The target is the adenylyltransferase AadA C-terminal domain-containing protein from Actinomycetes.

Target sequence: MIPRPEPMPDLALLISMTLTGDSPLTGPRPADVLAPVPHADLVRASVAGIPGLLDDLEGDTRNVLLTFARIWTTLSTGRIMPKDAAAEWAIGRLPREHRAVLEHARQLYLNCPYADERWSKALRTQVRPHVDHVLAEIEGLSSGVG

Starting binder sequence: GRATNDRIDRRVRARLPDVPPELAEEIAFHASNRVQDAVDLAGDDDDRIDFLVDLTVRELLAAAR

Predicted structure:
Amino acid sequence: MIPRPEPMPDLALLISMTLTGDSPLTGPRPADVLAPVPHADLVRASVAGIPGLLDDLEGDTRNVLLTFARIWTTLSTGRIMPKDAAAEWAIGRLPREHRAVLEHARQLYLNCPYADERWSKALRTQVRPHVDHVLAEIEGLSSGVG
Amino acid sequence: GRATNDRIDRRVRARLPDVPPELAEEIAFHASNRVQDAVDLAGDDDDRIDFLVDLTVRELLAAAR
Repeated sequence: MIPRPEPMPDLALLISMTLTGDSPLTGPRPADVLAPVPHADLVRASVAGIPGLLDDLEGDTRNVLLTFARIWTTLSTGRIMPKDAAAEWAIGRLPREHRAVLEHARQLYLNCPYADERWSKALRTQVRPHVDHVLAEIEGLSSGVG
Repeated sequence: GRATNDRIDRRVRARLPDVPPELAEEIAFHASNRVQDAVDLAGDDDDRIDFLVDLTVRELLAAAR
């Protein structure tokens, strides 16, 4: 990404349209507005960020789990969704044993200030198996893209 | 992460000096989440944060009517 000086209203507008849904007043959907970012570049950028996310897993657990959900959603659907919607999408596709940690991350996102993030011992033990599952899904999707 | 969230929260609260405390906390919570979501995609330089905070706080105050 190339930093730009102030202001950047076109990028912020595109991000706002993506985050608020797919009901345009007129014209194309938010995904069409994001056409300047080819899907292959989006895939490449998402995958390139995974090592950094893994480094942050212990110190920023809620955000890392939600970001993995966003990557999985984006690679599966071609759409960028807010963290809440991406988590809901991912929970609906996870085996039961991998849902609880993401449900907790979603609840923290919706209801708890970032500084108040807490993880019980039981949930902490489920974090890595959850991440391994989601990474396997992401790897399967990214190997099919040229 | 957490350092970027702190920067966002301070900038959001600076735009709410005359808002009742309970509403200010609710707006700060939602605005910080939305701005964090956006900078995760677009980068977190100060100009981008300020623009997104202005946009998001305006939208949330309008919705609180």

None of these binders has been made or tested, so all structures and binding effects are computed predictions.

## Variant 1: D37E

Is D37E expected to weaken or strengthen the binder's grip on the target?

Prediction: It weakens it. Glutamate keeps the negative charge at this position in binder helix 2 and adds one carbon of reach. Neither version can be placed reliably on the target, so contacts cannot explain the drop. The starting design remains the template.

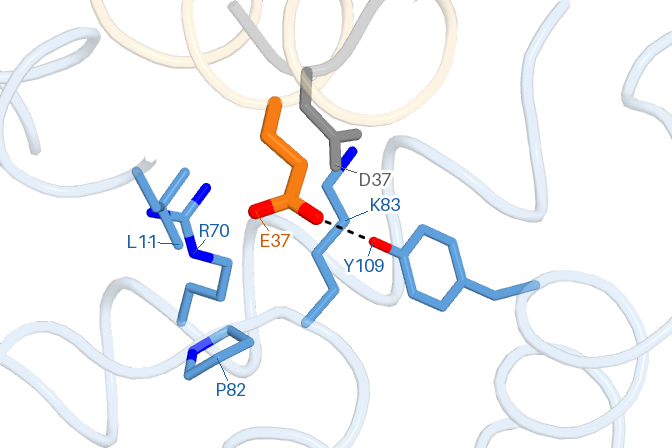
D37E near target L11, R70, P82, K83 and Y109, with the old side chain gray, the new one orange and target residues blue. Throughout, dashed lines are the polar contacts of just the one model drawn; only those that persist from model to model count as bonds in the text.

## Variant 2: A38I

Would A38I make the binder better?

Prediction: Probably not; it looks unchanged. The mutation puts a larger, branched hydrophobic side chain on helix 2, but the binder's position on the target stays uncertain. It is not kept.

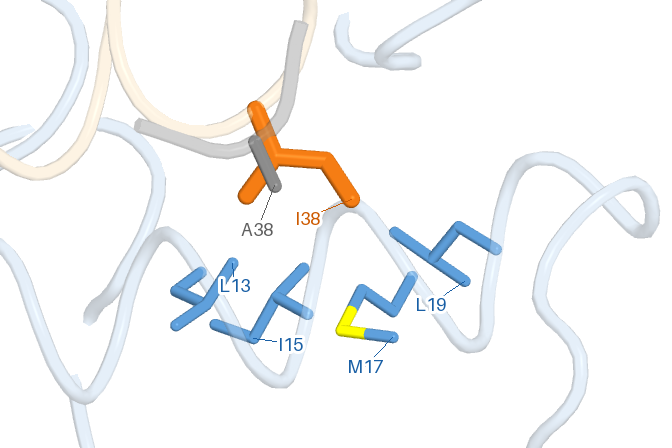
A38I with target L13, I15, M17 and L19.

## Variant 3: N5R

Is the N5R variant predicted to bind the target more strongly?

Prediction: Yes, it appears to. The binder now settles into a defined position, with R5 in helix 1 lying against target Y114. Arginine's long chain and flat tip suit an aromatic ring, which may outweigh the nearby positive charge of target R62. This variant becomes the template.

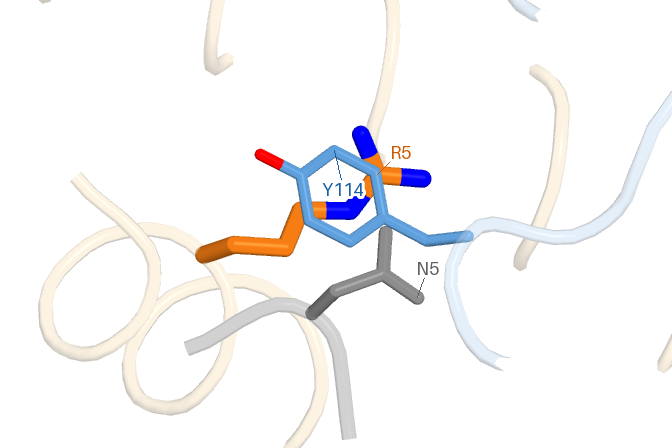
N5R beside target Y114.

## Variant 4: R2K and F29I

Suppose R2K and F29I were introduced. What would happen to binding?

Prediction: It would probably weaken. In the template, R2 in helix 1 hydrogen-bonds to the backbone of target G59 and, through its own backbone, to D60. It also rests on target Y114 and forms a salt bridge with E117. F29 in helix 2 covers target L110 through P113.

The variant has no reliable placement. Lysine offers fewer hydrogen-bond donors and isoleucine lacks the broad ring, so either could be responsible. Both are dropped.

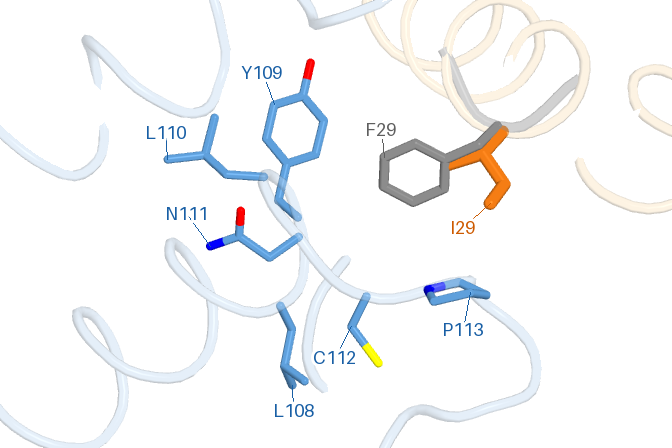
F29I with target L108 through P113, the variant overlaid on the template's pose.

## Variant 5: G1S and D9E

Is the variant with G1S and D9E predicted to improve on the template?

Prediction: No, it is roughly equal. At the binder's N-terminus, serine only brushes target D56 and D60, as glycine did. Position 9 in helix 1 makes no lasting contact with either acid. The binder shifts, bringing its L60 and A63 against target L25 and separating R5 from target R62, but R2 loses its salt bridge to target E117. These changes may cancel out, and the template stands.

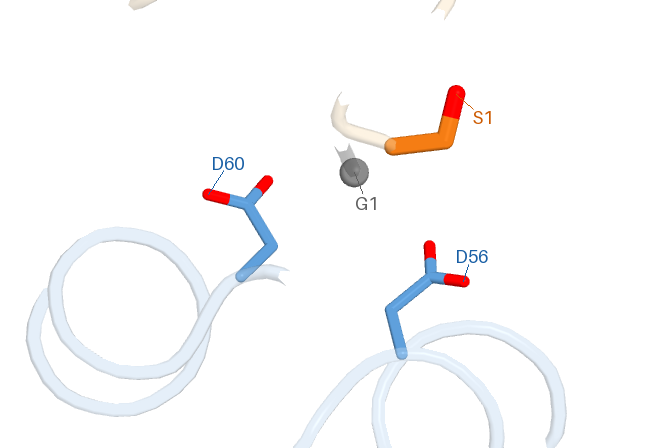
G1S beside target D56 and D60.

## Variant 6: G1S and A42V

Are G1S and A42V together expected to weaken or strengthen the grip?

Prediction: They strengthen it. A42 in helix 2 had no persistent contact, whereas valine reaches the hydrophobic side chain of target I15. S1 merely grazes target D56, D60 and N63. The binder moves, again taking R5 away from target R62. Since G1S brought no gain alongside D9E, valine is the likelier contributor, though it is not tried alone. Both mutations enter the template.

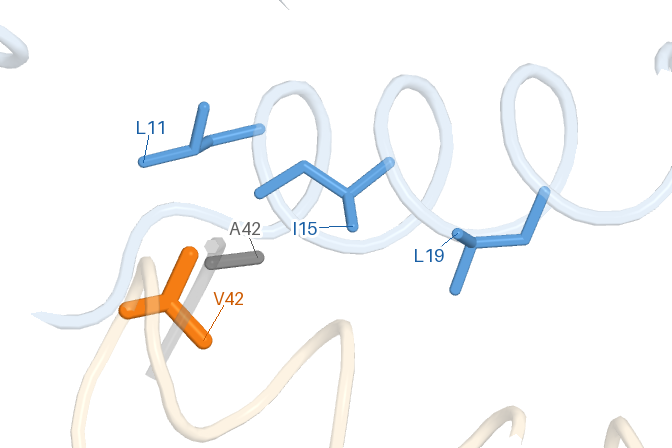
A42V with target L11, I15 and L19.

## Variant 7: A28V and D47E

Would A28V with D47E make the binder better?

Prediction: Probably, yes. Position 28 in helix 2 stays clear of the target, and the longer E47 in helix 3 just reaches target M8. Elsewhere, the backbone of S1 gains a hydrogen bond to target D60. These small changes do not clearly explain the improvement or favor either mutation. Both are carried forward.

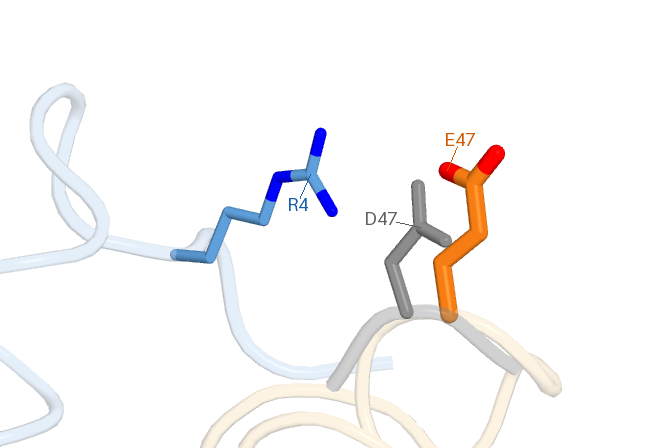
D47E beside target R4.

## Variant 8: S1I and Q36D

Is the variant with S1I and Q36D predicted to bind more strongly?

Prediction: No, it appears to bind far more weakly. Q36 in helix 2 hydrogen-bonds to target Y114; the shorter aspartate loses that bond and only skims K83. I1 gives up the backbone bond to target D60 and lightly meets G59. Its neighbor R2 now leans on target D60 but loses hydrogen bonds to G59, D60 and Y114. Either mutation may have disrupted this polar network, and neither is kept.

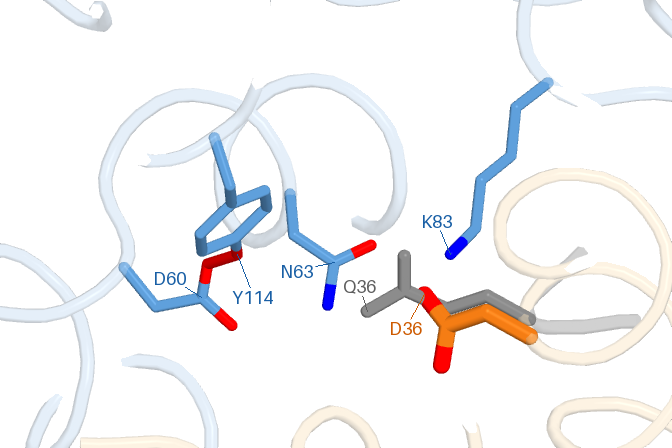
Q36D with target D60, N63, K83 and Y114.

## Variant 9: R34Q and Q36E

Suppose R34Q and Q36E were introduced into helix 2. What would happen to binding?

Prediction: It would probably weaken sharply. R34 lies against target D22 in a salt bridge, which neutral glutamine cannot form; Q34 only grazes Y109. E36 loses the bond to target Y114 and makes glancing contact with N63 and K83. The binder shifts, breaking the hydrogen bonds from S1 to target D60 and from D40 to target N63.

Glutamate matches glutamine in size, so the missing amide donor or the added charge may matter, but R34Q clouds that inference. The template is unchanged.

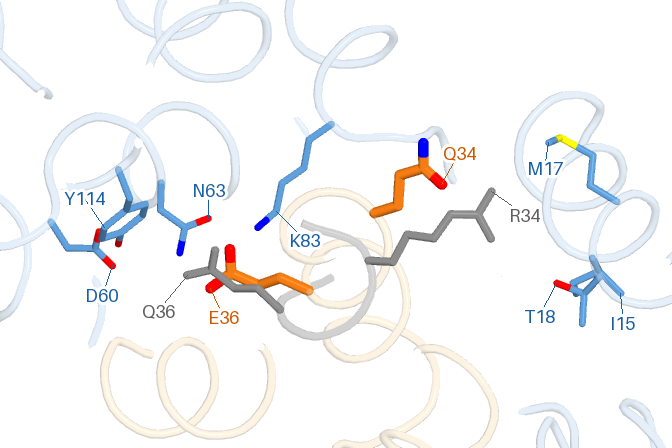
R34Q and Q36E with target I15, M17, T18, D60, N63, K83 and Y114.

## Variant 10: A63P

Is the A63P variant predicted to improve on the template?

Prediction: No, it is a step backward. Neither residue holds a contact from this spot near the end of helix 3, yet binder R2 loses its hydrogen bond to target G59 and its salt bridge to E117. Proline lacks the backbone NH that a helix uses, so it may act indirectly by disturbing the fold. Alanine stays.

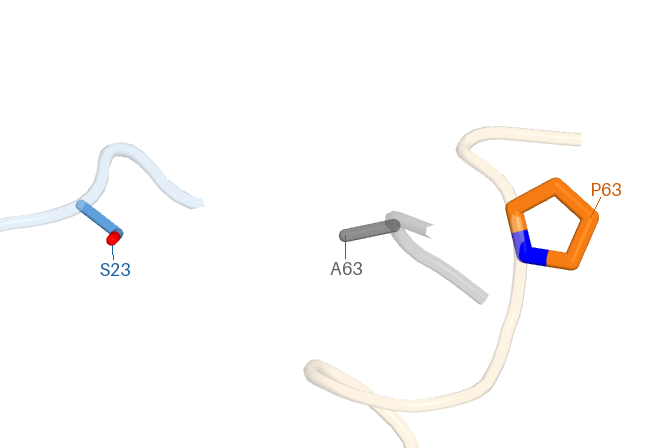
A63P near target S23.

## Variant 11: N33Y and D40E

Are N33Y and D40E expected to weaken or strengthen the grip?

Prediction: They weaken it greatly. In helix 2 of the template, N33 sits against target Y109 and hydrogen-bonds to its backbone, while D40 forms a hydrogen bond with target N63 and a salt bridge with K83. The variant cannot be positioned with confidence. Both replacements are larger and may overfill a close polar fit, though their effects cannot be separated. Both are discarded.

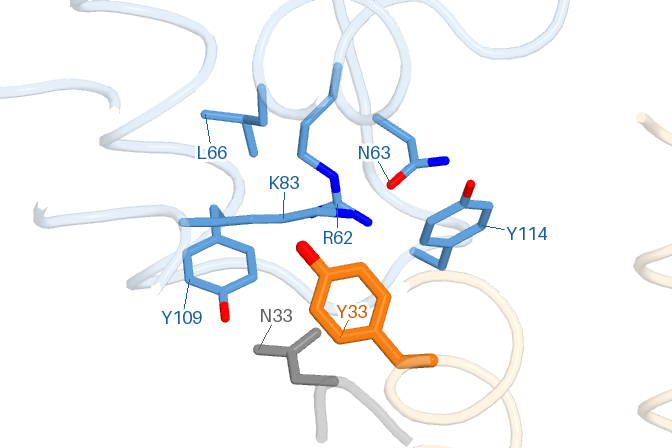
N33Y with target R62, N63, L66, K83, Y109 and Y114.

## Variant 12: D37N

Would D37N make the binder better?

Prediction: Probably not; it looks much worse. D37 nestles against target K83 and Y109, forming a salt bridge with the lysine and a hydrogen bond with the tyrosine. Asparagine loses these contacts, although it keeps the backbone bond to target R70 and adds a side-chain bond there. The bond from S1 to target D60 also goes.

Because the two residues are nearly the same shape, the negative charge probably matters. D37E also fared worse, albeit in a binder with no settled position, so length may matter too. Aspartate stays.

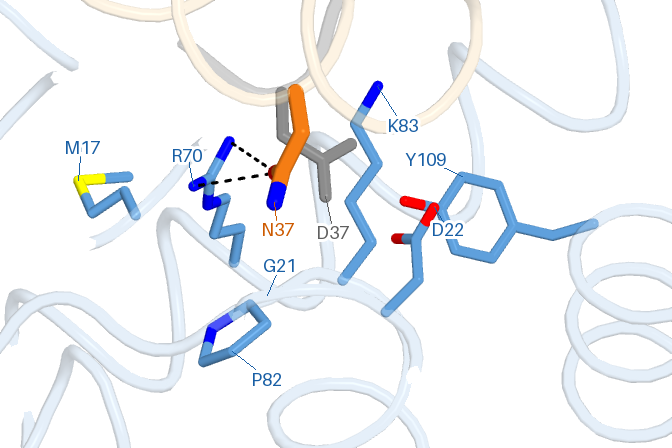
D37N with target M17, G21, D22, R70, P82, K83 and Y109.

## Variant 13: S1N and Q36M

Is the variant with S1N and Q36M predicted to bind more strongly?

Prediction: No, it appears far weaker. The template's hydrogen bonds from S1 to target D60 and from Q36 to target Y114 give way to an uncertain placement. Methionine has glutamine's reach without its amide. Every replacement of Q36 so far accompanies a large loss, suggesting that the amide is important, although each comes with a second mutation. The template stands.

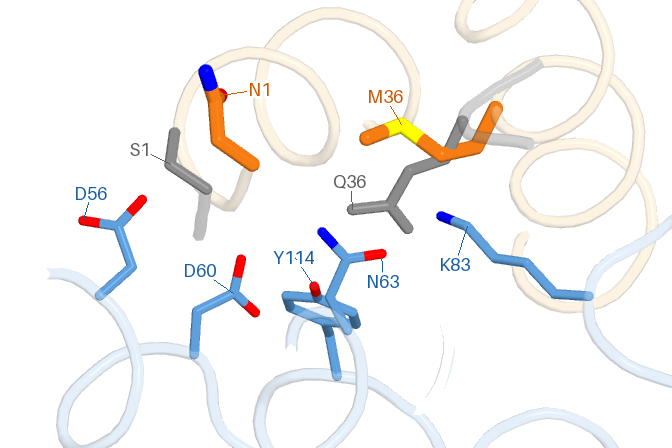
Q36M and S1N with target D56, D60, N63, K83 and Y114.

## Variant 14: R48I and F51L

Suppose R48I and F51L were introduced into helix 3. What would happen to binding?

Prediction: Probably little change at all. R48 rests against target M8, while the shorter isoleucine only brushes L14. L51 meets target L11, where F51 had no consistent contact. That hydrophobic gain may offset the loss at position 48. Neither mutation is adopted.

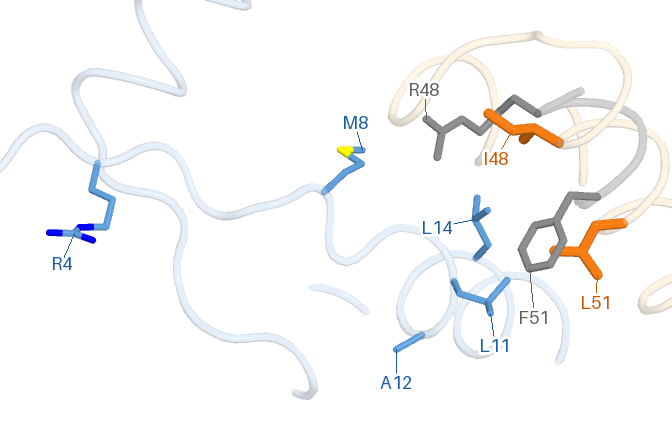
F51L and R48I with target R4, M8, L11, A12 and L14.

## Variant 15: R48V

Is the R48V variant predicted to improve on the template?

Prediction: No, it is a setback. Valine loses arginine's contact with target M8 and finds no replacement. The binder shifts, and the hydrogen bonds from S1 to target D60 and from R2 to target G59 disappear. As with isoleucine, a short, branched side chain seems to lack the necessary reach, and here there is no F51L to compensate. R48 stays.

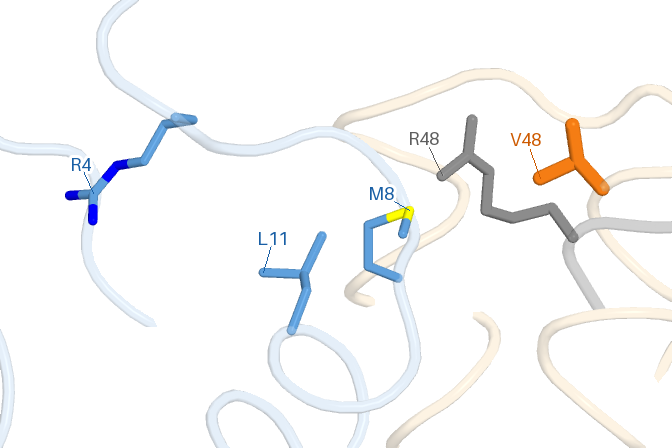
R48V with target R4, M8 and L11.

## Variant 16: D9E and R34Y

Are D9E and R34Y expected to weaken or strengthen the grip?

Prediction: They strengthen it. Position 34 trades its salt bridge with target D22 for a tyrosine ring against L11 and A12. E9 lightly touches target Y114, where D9 had no stable contact. As the binder repositions, D40 settles against target K83, V42 against L19 and R48 against L34, while S1 loses its bond to target D60.

A ring suits this hydrophobic patch better than the polar glutamine tried earlier, and D9E brought no gain alongside G1S. Tyrosine is therefore the likelier cause, though it is not isolated. Both mutations are kept.

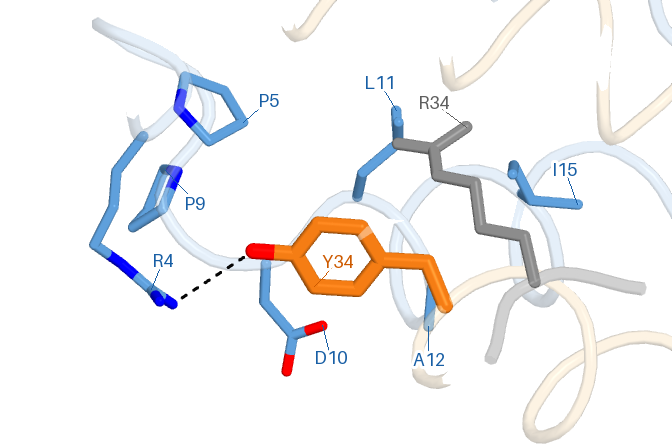
R34Y with target R4, P5, P9, D10, L11, A12 and I15.

## What the target wants

The best design carries G1S, N5R, D9E, A28V, R34Y, A42V and D47E. It is predicted to bind far better than the start, with a confidently modelled interface.

Final binder sequence: SRATRDRIERRVRARLPDVPPELAEEIVFHASNYVQDAVDLVGDDDERIDFLVDLTVRELLAAAR

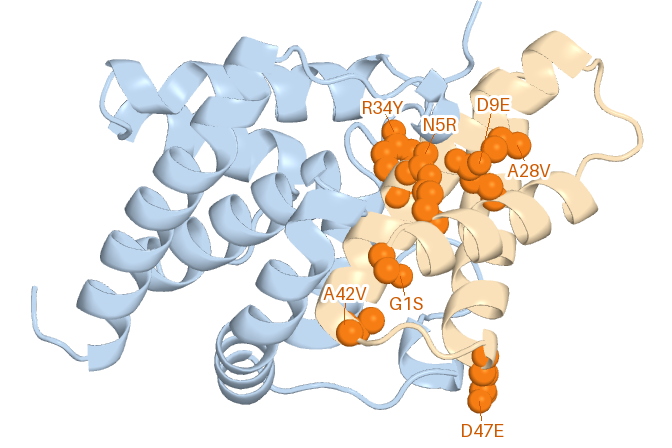
The final complex, with the target pale blue, the binder pale orange and side chains that differ from the start as orange spheres.

The predictions favor arginine at binder positions 2 and 5, both against target Y114, with R2 also bonding to G59, D60 and E117. Along helix 2, they favor closely fitted polar residues: N33 for target Y109, Q36 for Y114, D37 for R70 and K83, and D40 for N63 and K83. Binder H30 adds a hydrogen bond to target R4.

Nonpolar contacts surround this polar center. Binder F29 covers target L110 through P113, Y34 meets L11 and A12, L41 meets L42 and I80, and V42 meets L19. Binder A38 and L52 share target I15. In helix 3, the long side chains of R48 and E59 reach target L34 and M8, respectively, while F51 lies against P28, P30, V33 and L34.

Single mutations argue against neutralizing or lengthening D37, shortening R48 to valine, or placing proline at position 63. Paired mutations suggest, less certainly, leaving R2, F29, N33, Q36 and D40 alone. The predictions favor preserving this polar network while adding hydrophobic contact along target L11 to L19.